# Designing a minibinder against a PIN domain nuclease

The target is a PIN domain nuclease from Verrucomicrobiae.

Target sequence: MPFLLDTCAILFIAEGTTELSPETLRQIDAAPPGQVFVSAISLGELACLQDRGRITLTKHWRTWWDELLKFTGWICLPITDQVMAEAYSLPPPIHRDPADLSLIATARLERLTLVTTDRKILDYPHVATIS

Starting binder: SVEEIFEKLSEETERLKEESLNDSESSTLIRFEFFNLMQEIEEEIEKADEEDKEKFEELYEKVERYLKEFIERREKEKEEEEEEEQ

Backbone model:
């Protein structure tokens, strides 16, 4: 089962917190190499959060991200025009947060299960999710 | 002090090694504990003068070795489980 991590899931895993369920962590552990994905939108969110002092990373977000991908082997997916077109064509009920729309669209187009703790995304019936 | 920091990181290294032997822990979370520890040691290497740099580098190499052992053990366990399912 291939996964797409939302931004908070990336941070929960990196921080070692128990916000994700043990079952979700077991499924991520069992995923074959190359089956765990992140989105370029999360790089942008991390950059914004660090620049505004909302998170603490051990290094500048640009270097931290590159080291994260190298260390984990997680695959970063781009934000394409196809992703953005899908994001704004999603079936109702509609999410208004552009980052959430991009993540949902990416998961739909790439047939990924979106790992998230955001109730609004979990309640959205047109994307596969796990928490 | 540099010596207090080194002792703290050394204790964390051995604690993480022991925790990594616990099969009930998520391998993803354990890998990230290694990631975070290695980044902390790298920061100390960058700050250290020549006298102190070598001991932090040796500690970093030890952490790398523990991580490699952990990854290899978990991969071997996964292969054995797949063979038993035949």
């Amino acid at each position: 089962m291939p996964f797409l991590l939302d931004t908070c899931a990336i941070l929960f895993i990196a921080e070692g917190t128990t916000e994700l369920s043990p079952e979700t962590l077991r499924q991520i552990d069992a995923a074959p190499p190359g089956q765990v994905f992140v989105s370029a939108i999360s790089l942008g969110e991390l950059a914004c959060l660090q620049d505004r002092g909302r998170i603490t990373l051990t290094k500048h977000w640009r270097t931290w991200w590159d080291e994260l991908l190298k260390f984990t082997g997680w695959i970063c997916l781009p934000i394409t025009d196809q992703v953005m077109a899908e994001a704004y064509s999603l079936p109702p009920p509609i999410h208004r947060d552009p980052a959430d729309l991009s993540l949902i669209a990416t998961a739909r187009l790439e047939r990924l299960t979106l790992v998230t703790t955001d109730r609004k995304i979990l309640d959205y019936p047109h994307v596969a999710t796990i928490s | 002090s540099v010596e207090e920091i080194f002792e703290k990181l050394s204790e964390e290294t051995e604690r993480l090694k022991e925790e990594s032997l616990n099969d009930s822990e998520s391998s993803t979370l354990i890998r990230f504990e290694f990631f975070n520890l290695m980044q902390e040691i790298e920061e100390e290497i960058e700050k250290a003068d020549e006298e102190d740099k070598e001991k932090f580098e040796e500690l970093y190499e030890k952490v790398e070795r523990y991580l490699k052992e952990f990854i290899e053990r978990r991969e071997k366990e996964k292969e054995e489980e797949e063979e038993e399912e035949q």

Every structure and outcome here is predicted by computer, and none has been verified by measurement.

## T28N, F32M, N36Y and K78Y

What happens when three swaps in helix 2 join one in helix 3? Computed binding goes down sharply, and the start remains the current lead. Originally, binder Thr28 hydrogen-bonds to target Asp29, binder Asn36 bonds to the backbone of target Ala14, and binder Phe32 fills a hydrophobic patch of target Ile13, Ala14, Leu68, Thr72 and Trp74. The candidate has no reliable docking, and no single swap can be blamed.

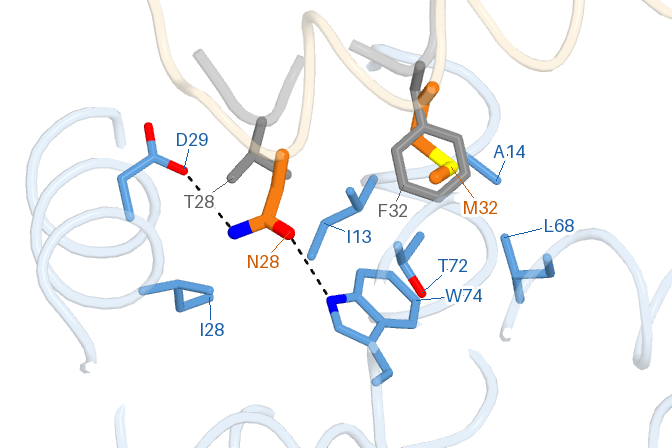
F32M and T28N, old side chains in gray and new in orange, with target residues including Ile13, Asp29 and Trp74 in blue. Dashes in these pictures mark polar contacts in a single prediction; the text counts only contacts that most of the models share.

## E42D

Does shortening an acid in helix 2 matter? This candidate ranks higher and becomes the current lead. Either acid forms a salt bridge with target Lys59 while lying near the like-charged target Glu67. Binder Glu43 newly rests against that lysine, but the contacts offer no clear explanation.

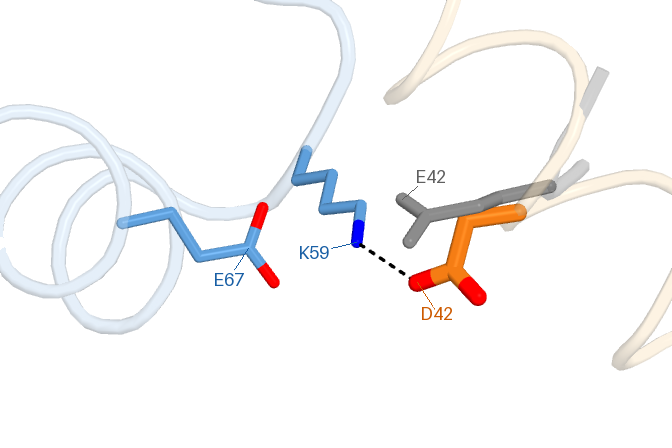
E42D beside target Lys59 and Glu67.

## S26P, T28I, E43D and L67R

How do swaps spread over a loop and two helices fare? They bring a predicted loss and are dropped. Binder Ser26, Ser27 and Thr28 all hydrogen-bond to target Asp29 in the current lead. Proline and isoleucine lack hydroxyls, and these bonds vanish, a plausible cost despite a new salt bridge from binder Arg31. Binder positions 43 and 67 also lose their packing against target Lys59 and Phe71, respectively.

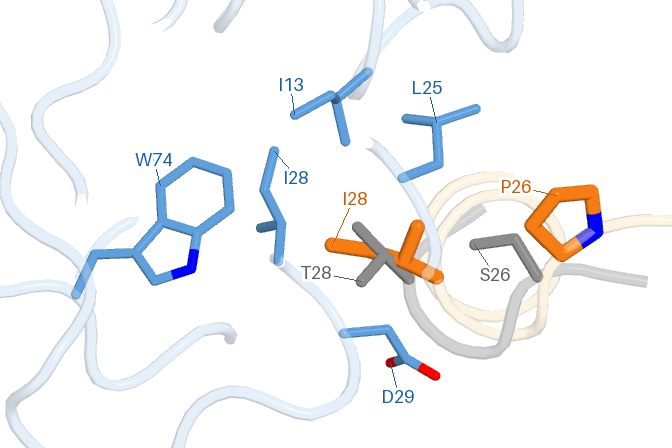
T28I and S26P near target Ile13, Leu25 and Asp29.

## F32Y

What does one added hydroxyl do? It is predicted to be severely damaging, so binder Phe32 stays. No convincing complex emerges. The hydrophobic patch around target Ile13 and Trp74 probably lacks the room or the polar partner that a buried hydroxyl needs.

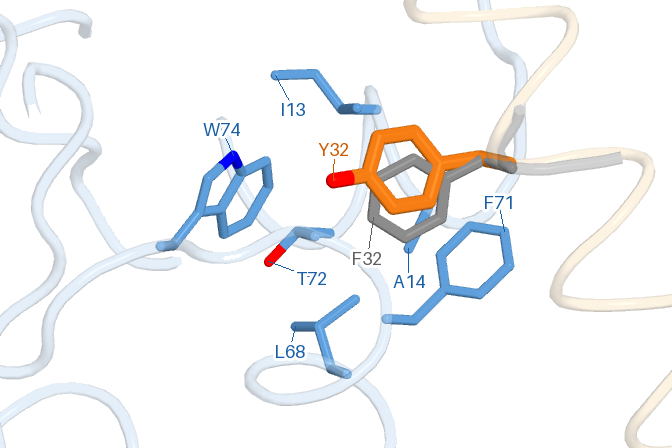
F32Y among target Ile13, Leu68, Thr72 and Trp74.

## Q39M

What if methionine replaces a glutamine in helix 2? Computed binding goes down, and the swap is discarded. Binder Gln39 hydrogen-bonds to target Trp64 and Glu67, whereas methionine only lies against target Lys59 and Glu67. New salt bridges from binder Glu43 and Glu46 to that lysine apparently cannot compensate.

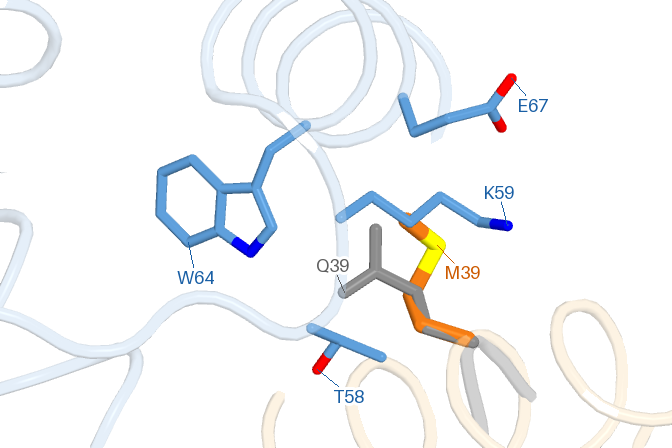
Q39M with target Thr58, Lys59, Trp64 and Glu67.

## F32V, N36M, Q39K and D42E

And changing successive turns of helix 2 together? The result is a large predicted loss, leaving the current lead in place. The binder gives up its ring in the hydrophobic patch and the amides that bond to target Ala14, Trp64 and Glu67. Without a dependable docking, the individual costs are unclear.

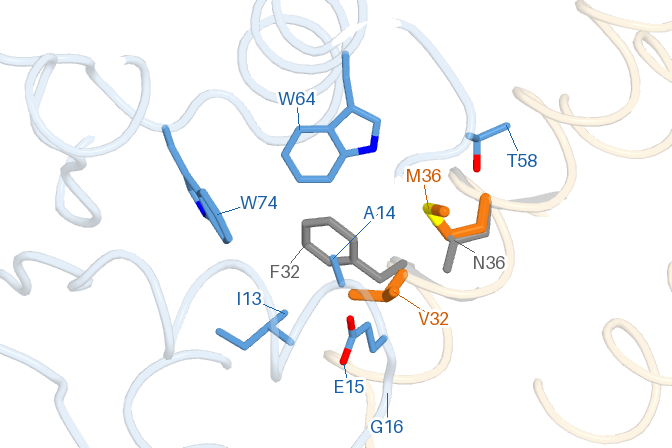
F32V and N36M, laid onto the earlier design's pose, near target Ile13, Ala14 and Trp74.

## E33K

Does reversing a charge on helix 2 register? The candidate ranks about level and is not kept. Neither side chain touches the target steadily, which probably explains the indifference.

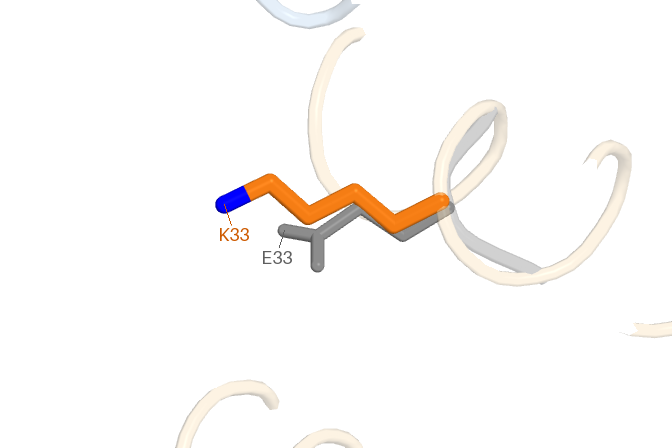
E33K, with no target residue close enough to draw.

## F34M

What about the position next door? This swap is expected to reduce affinity greatly and is rejected. Binder Phe34 has no lasting target contact, yet the candidate finds no clear binding position. The contacts do not explain this; perhaps the ring supports the binder's own fold.

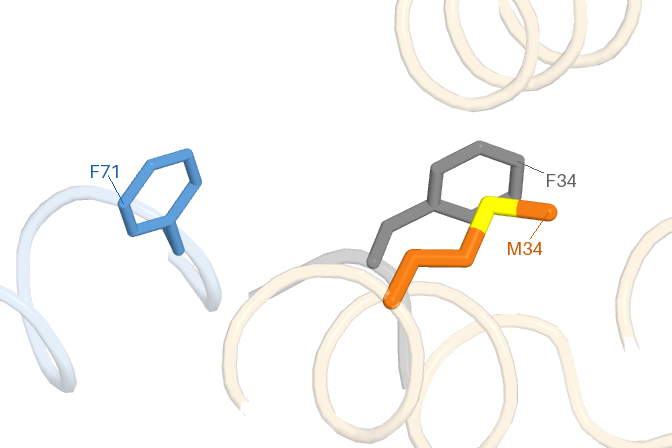
F34M with target Phe71.

## S27L, R31K, N36S and E43V

How does this mixed set along helix 2 perform? Computed binding goes up, giving a new current lead. Binder Leu27 keeps the bond to target Asp29, which runs through the backbone. Binder Lys31 still lies against target Phe71 but loses arginine's hydrogen bond, and binder Ser36 lets go of the target's Ala14 backbone. Binder Val43 retains contact with target Lys59, while binder Thr28 newly reaches target Ile13. Better packing may outweigh the lost bonds, though no swap is isolated.

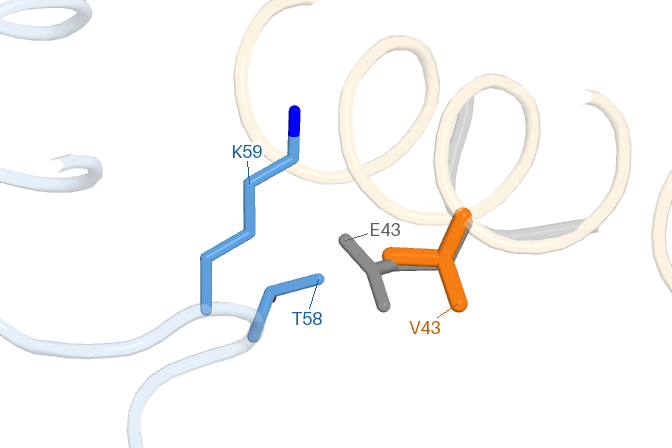
E43V beside target Thr58 and Lys59.

## Q39M alongside Ser36 and Val43

Does methionine behave differently with new neighbours? It again ranks lower, and binder Gln39 stays. Methionine now touches target Thr58, Lys59, Trp64 and Glu67, but here that packing seems worth less than glutamine's hydrogen bonds.

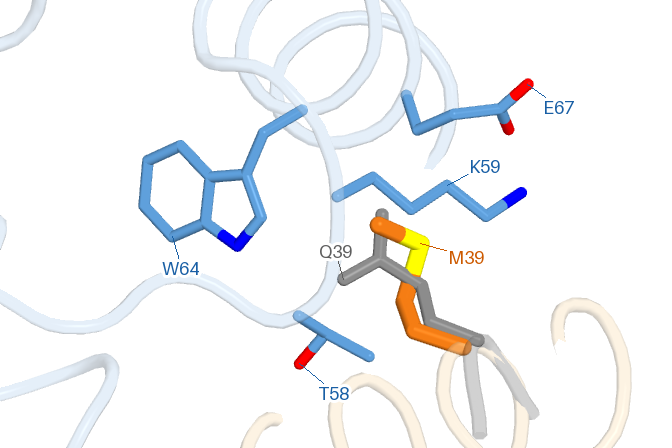
Q39M amid target Thr58, Lys59, Trp64 and Glu67.

## L29Y, F32G, Q39M and D42E

What if methionine arrives with three other swaps? The combination is predicted to be advantageous and becomes the current lead. Binder Gly32, having no side chain, largely vacates the hydrophobic patch. Where binder Leu29 met target Ile13 and Leu25, tyrosine lies along the target's Gly16, Thr17 and Thr18 loop. Binder Thr28 gains target Leu25, and binder Phe35 gains target Ala14.

Binder Met39 again trades hydrogen bonds for packing, and binder Glu42 keeps the salt bridge. Each was the poorer choice when compared alone, so context appears to matter. Removing the bulky ring may let the helix settle differently, but the credit belongs to the set.

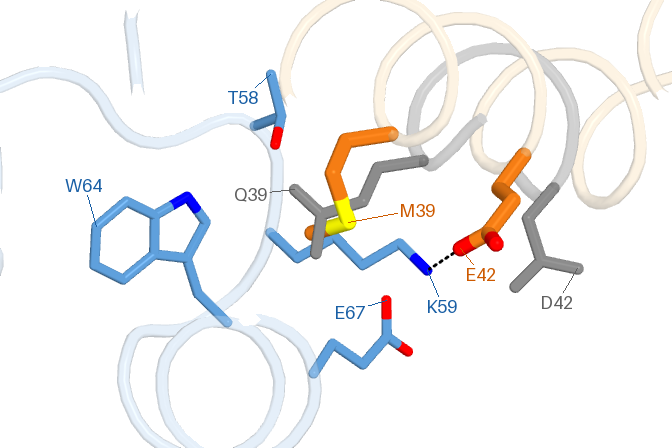
Q39M and D42E near target Thr58, Lys59, Trp64 and Glu67.

## L27D, M39L, E42N and E46P

How does helix 2 respond to a set that includes proline? Computed binding falls steeply, and the candidate is dropped. No trustworthy complex is available to inspect. Proline may disrupt the helix, binder Asp27 may repel target Asp29, and neutral binder Asn42 cannot form a salt bridge with target Lys59.

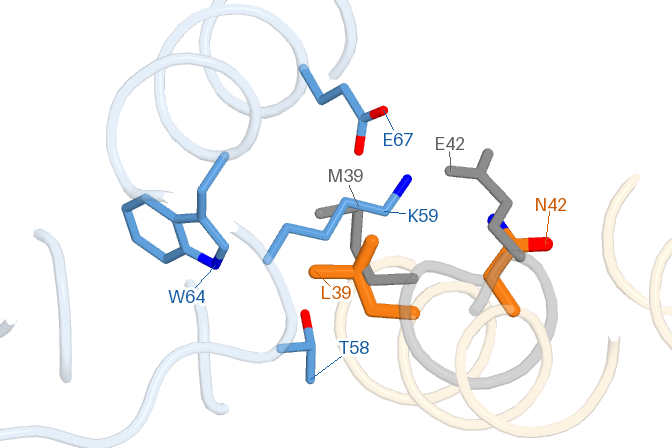
M39L and E42N near target Lys59, Trp64 and Glu67.

## L27F, E33D, E40M and E42R

What comes of adding a ring and replacing three glutamates? This candidate ranks far lower, so the current lead stands. Its placement is uncertain, but binder Arg42 would turn attraction to target Lys59 into repulsion. Disturbing binder Leu27 against target Asp29, or binder Glu33 against target Gly16, could also contribute.

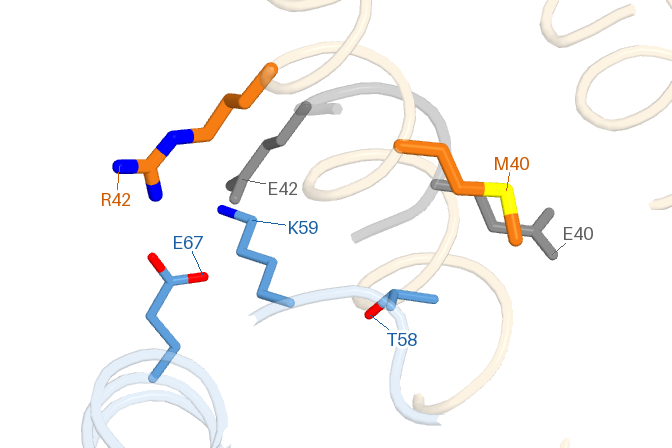
E42R and E40M, laid onto the earlier design's pose, with target Thr58, Lys59 and Glu67.

## K31R, F35Y, M39E and E42L

What about redistributing polarity along helix 2? A large predicted loss follows, with no credible docking, and nothing is kept. Binder Phe35 normally nestles among target Ala14, Trp64, Glu67, Leu68 and Phe71, where a hydroxyl may fit poorly. Binder Glu39 would face the like-charged target Glu67, and binder Leu42 forfeits the salt bridge.

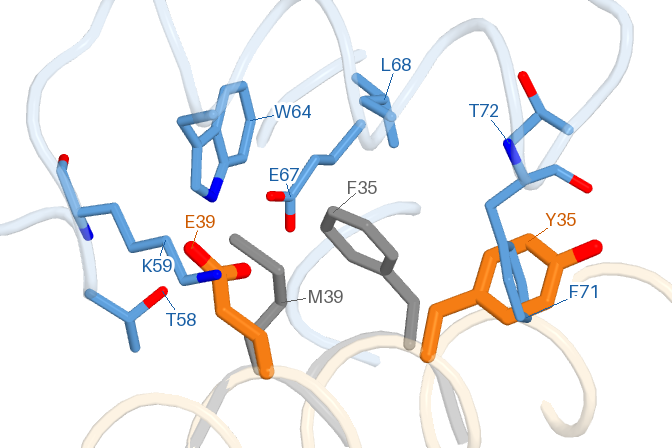
F35Y and M39E, laid onto the earlier design's pose, near target Trp64, Glu67 and Phe71.

## Y29D, E40R, E46R and L67V

How do altered charges combine with a smaller side chain in helix 3? They are expected to reduce affinity sharply and are discarded. With no settled complex, causes are conjecture. Aspartate lacks the broad face that binder Tyr29 offers the target loop, binder Val67 may fall short of target Phe71, and the arginines add positive charge near target Lys59.

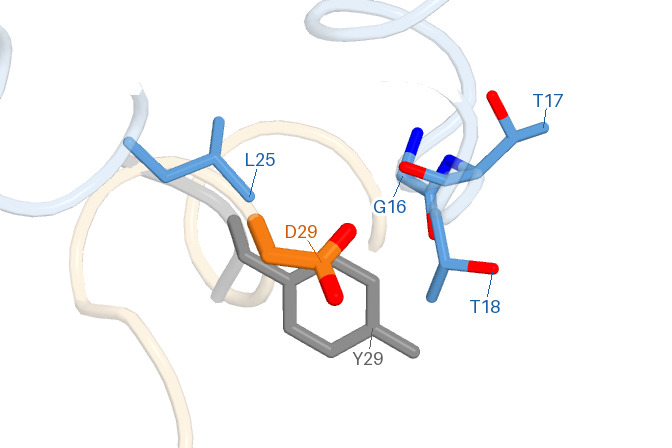
Y29D beside target Gly16, Thr17, Thr18 and Leu25.

## Y60L

Does replacing a ring in helix 3 matter? The swap is predicted to be tolerated, but the current lead is retained. Neither tyrosine nor leucine makes steady target contact here, consistent with the level result.

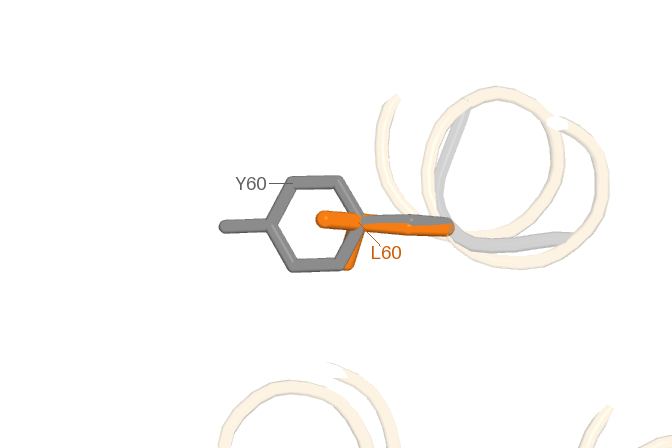
Y60L, with no target residue within drawing range.

## L27E, G32F, S36N and M39Q

What if three starting residues return alongside a new glutamate? Computed binding goes down, and the candidate is set aside. Binder Phe32 refills its patch, and binder Asn36 and Gln39 recover their hydrogen bonds. However, binder Glu27 sits near the like-charged target Asp29, binder Thr28 loses target Leu25, and binder Phe35 loses target Ala14. Binder Tyr29 shifts from target Thr18 toward Ile13 and Leu25, bonding to the target's Thr17 backbone. Repulsion, altered seating or both may be responsible.

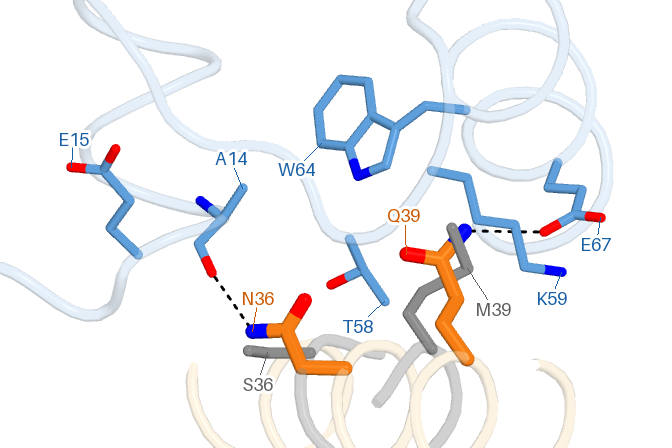
M39Q and S36N near target Ala14, Glu15, Trp64 and Glu67.

## D49E

Does lengthening an acid in a binder loop count? Computed binding is essentially unchanged, and the swap is not adopted. Neither acid holds a contact with the target.

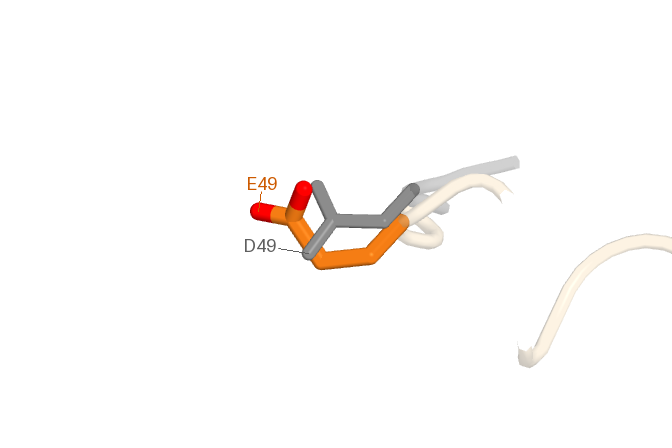
D49E, with no target residue near enough to show.

## What the target wants from a binder

The best design is the candidate made by L29Y, F32G, Q39M and D42E. It also carries S27L, R31K, N36S and E43V, and ranks far higher than the start, with a confidently predicted interface.

Final binder: SVEEIFEKLSEETERLKEESLNDSESLTYIKGEFFSLMMEIEVEIEKADEEDKEKFEELYEKVERYLKEFIERREKEKEEEEEEEQ

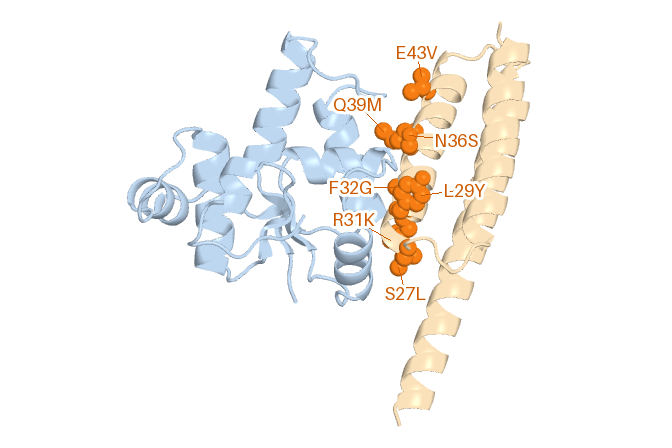
The whole final complex, with the target pale blue, the binder pale orange and side chains that differ from the start as orange spheres.

The predictions favor an interface carried by binder helix 2. At one end, binder Ser26, Thr28 and the backbone at position 27 hydrogen-bond to target Asp29. In the middle, binder Phe35 supplies a nonpolar ring for target Trp64, Leu68 and Phe71, with binder Lys31 and Leu67 also against that phenylalanine. At the other end, an acid at binder position 42 and Val43 meet target Lys59.

Binder Tyr29, Gly32 and Met39 are favored as a set with Glu42; with Leu29 and Phe32 in place, glutamine is preferred at 39. The predictions also favor keeping binder Phe34 and avoiding tyrosine at 32. More tentatively, since these swaps came in groups, they argue against acids at binder positions 27, 29 and 39, a positive or neutral residue at 42, and proline within helix 2.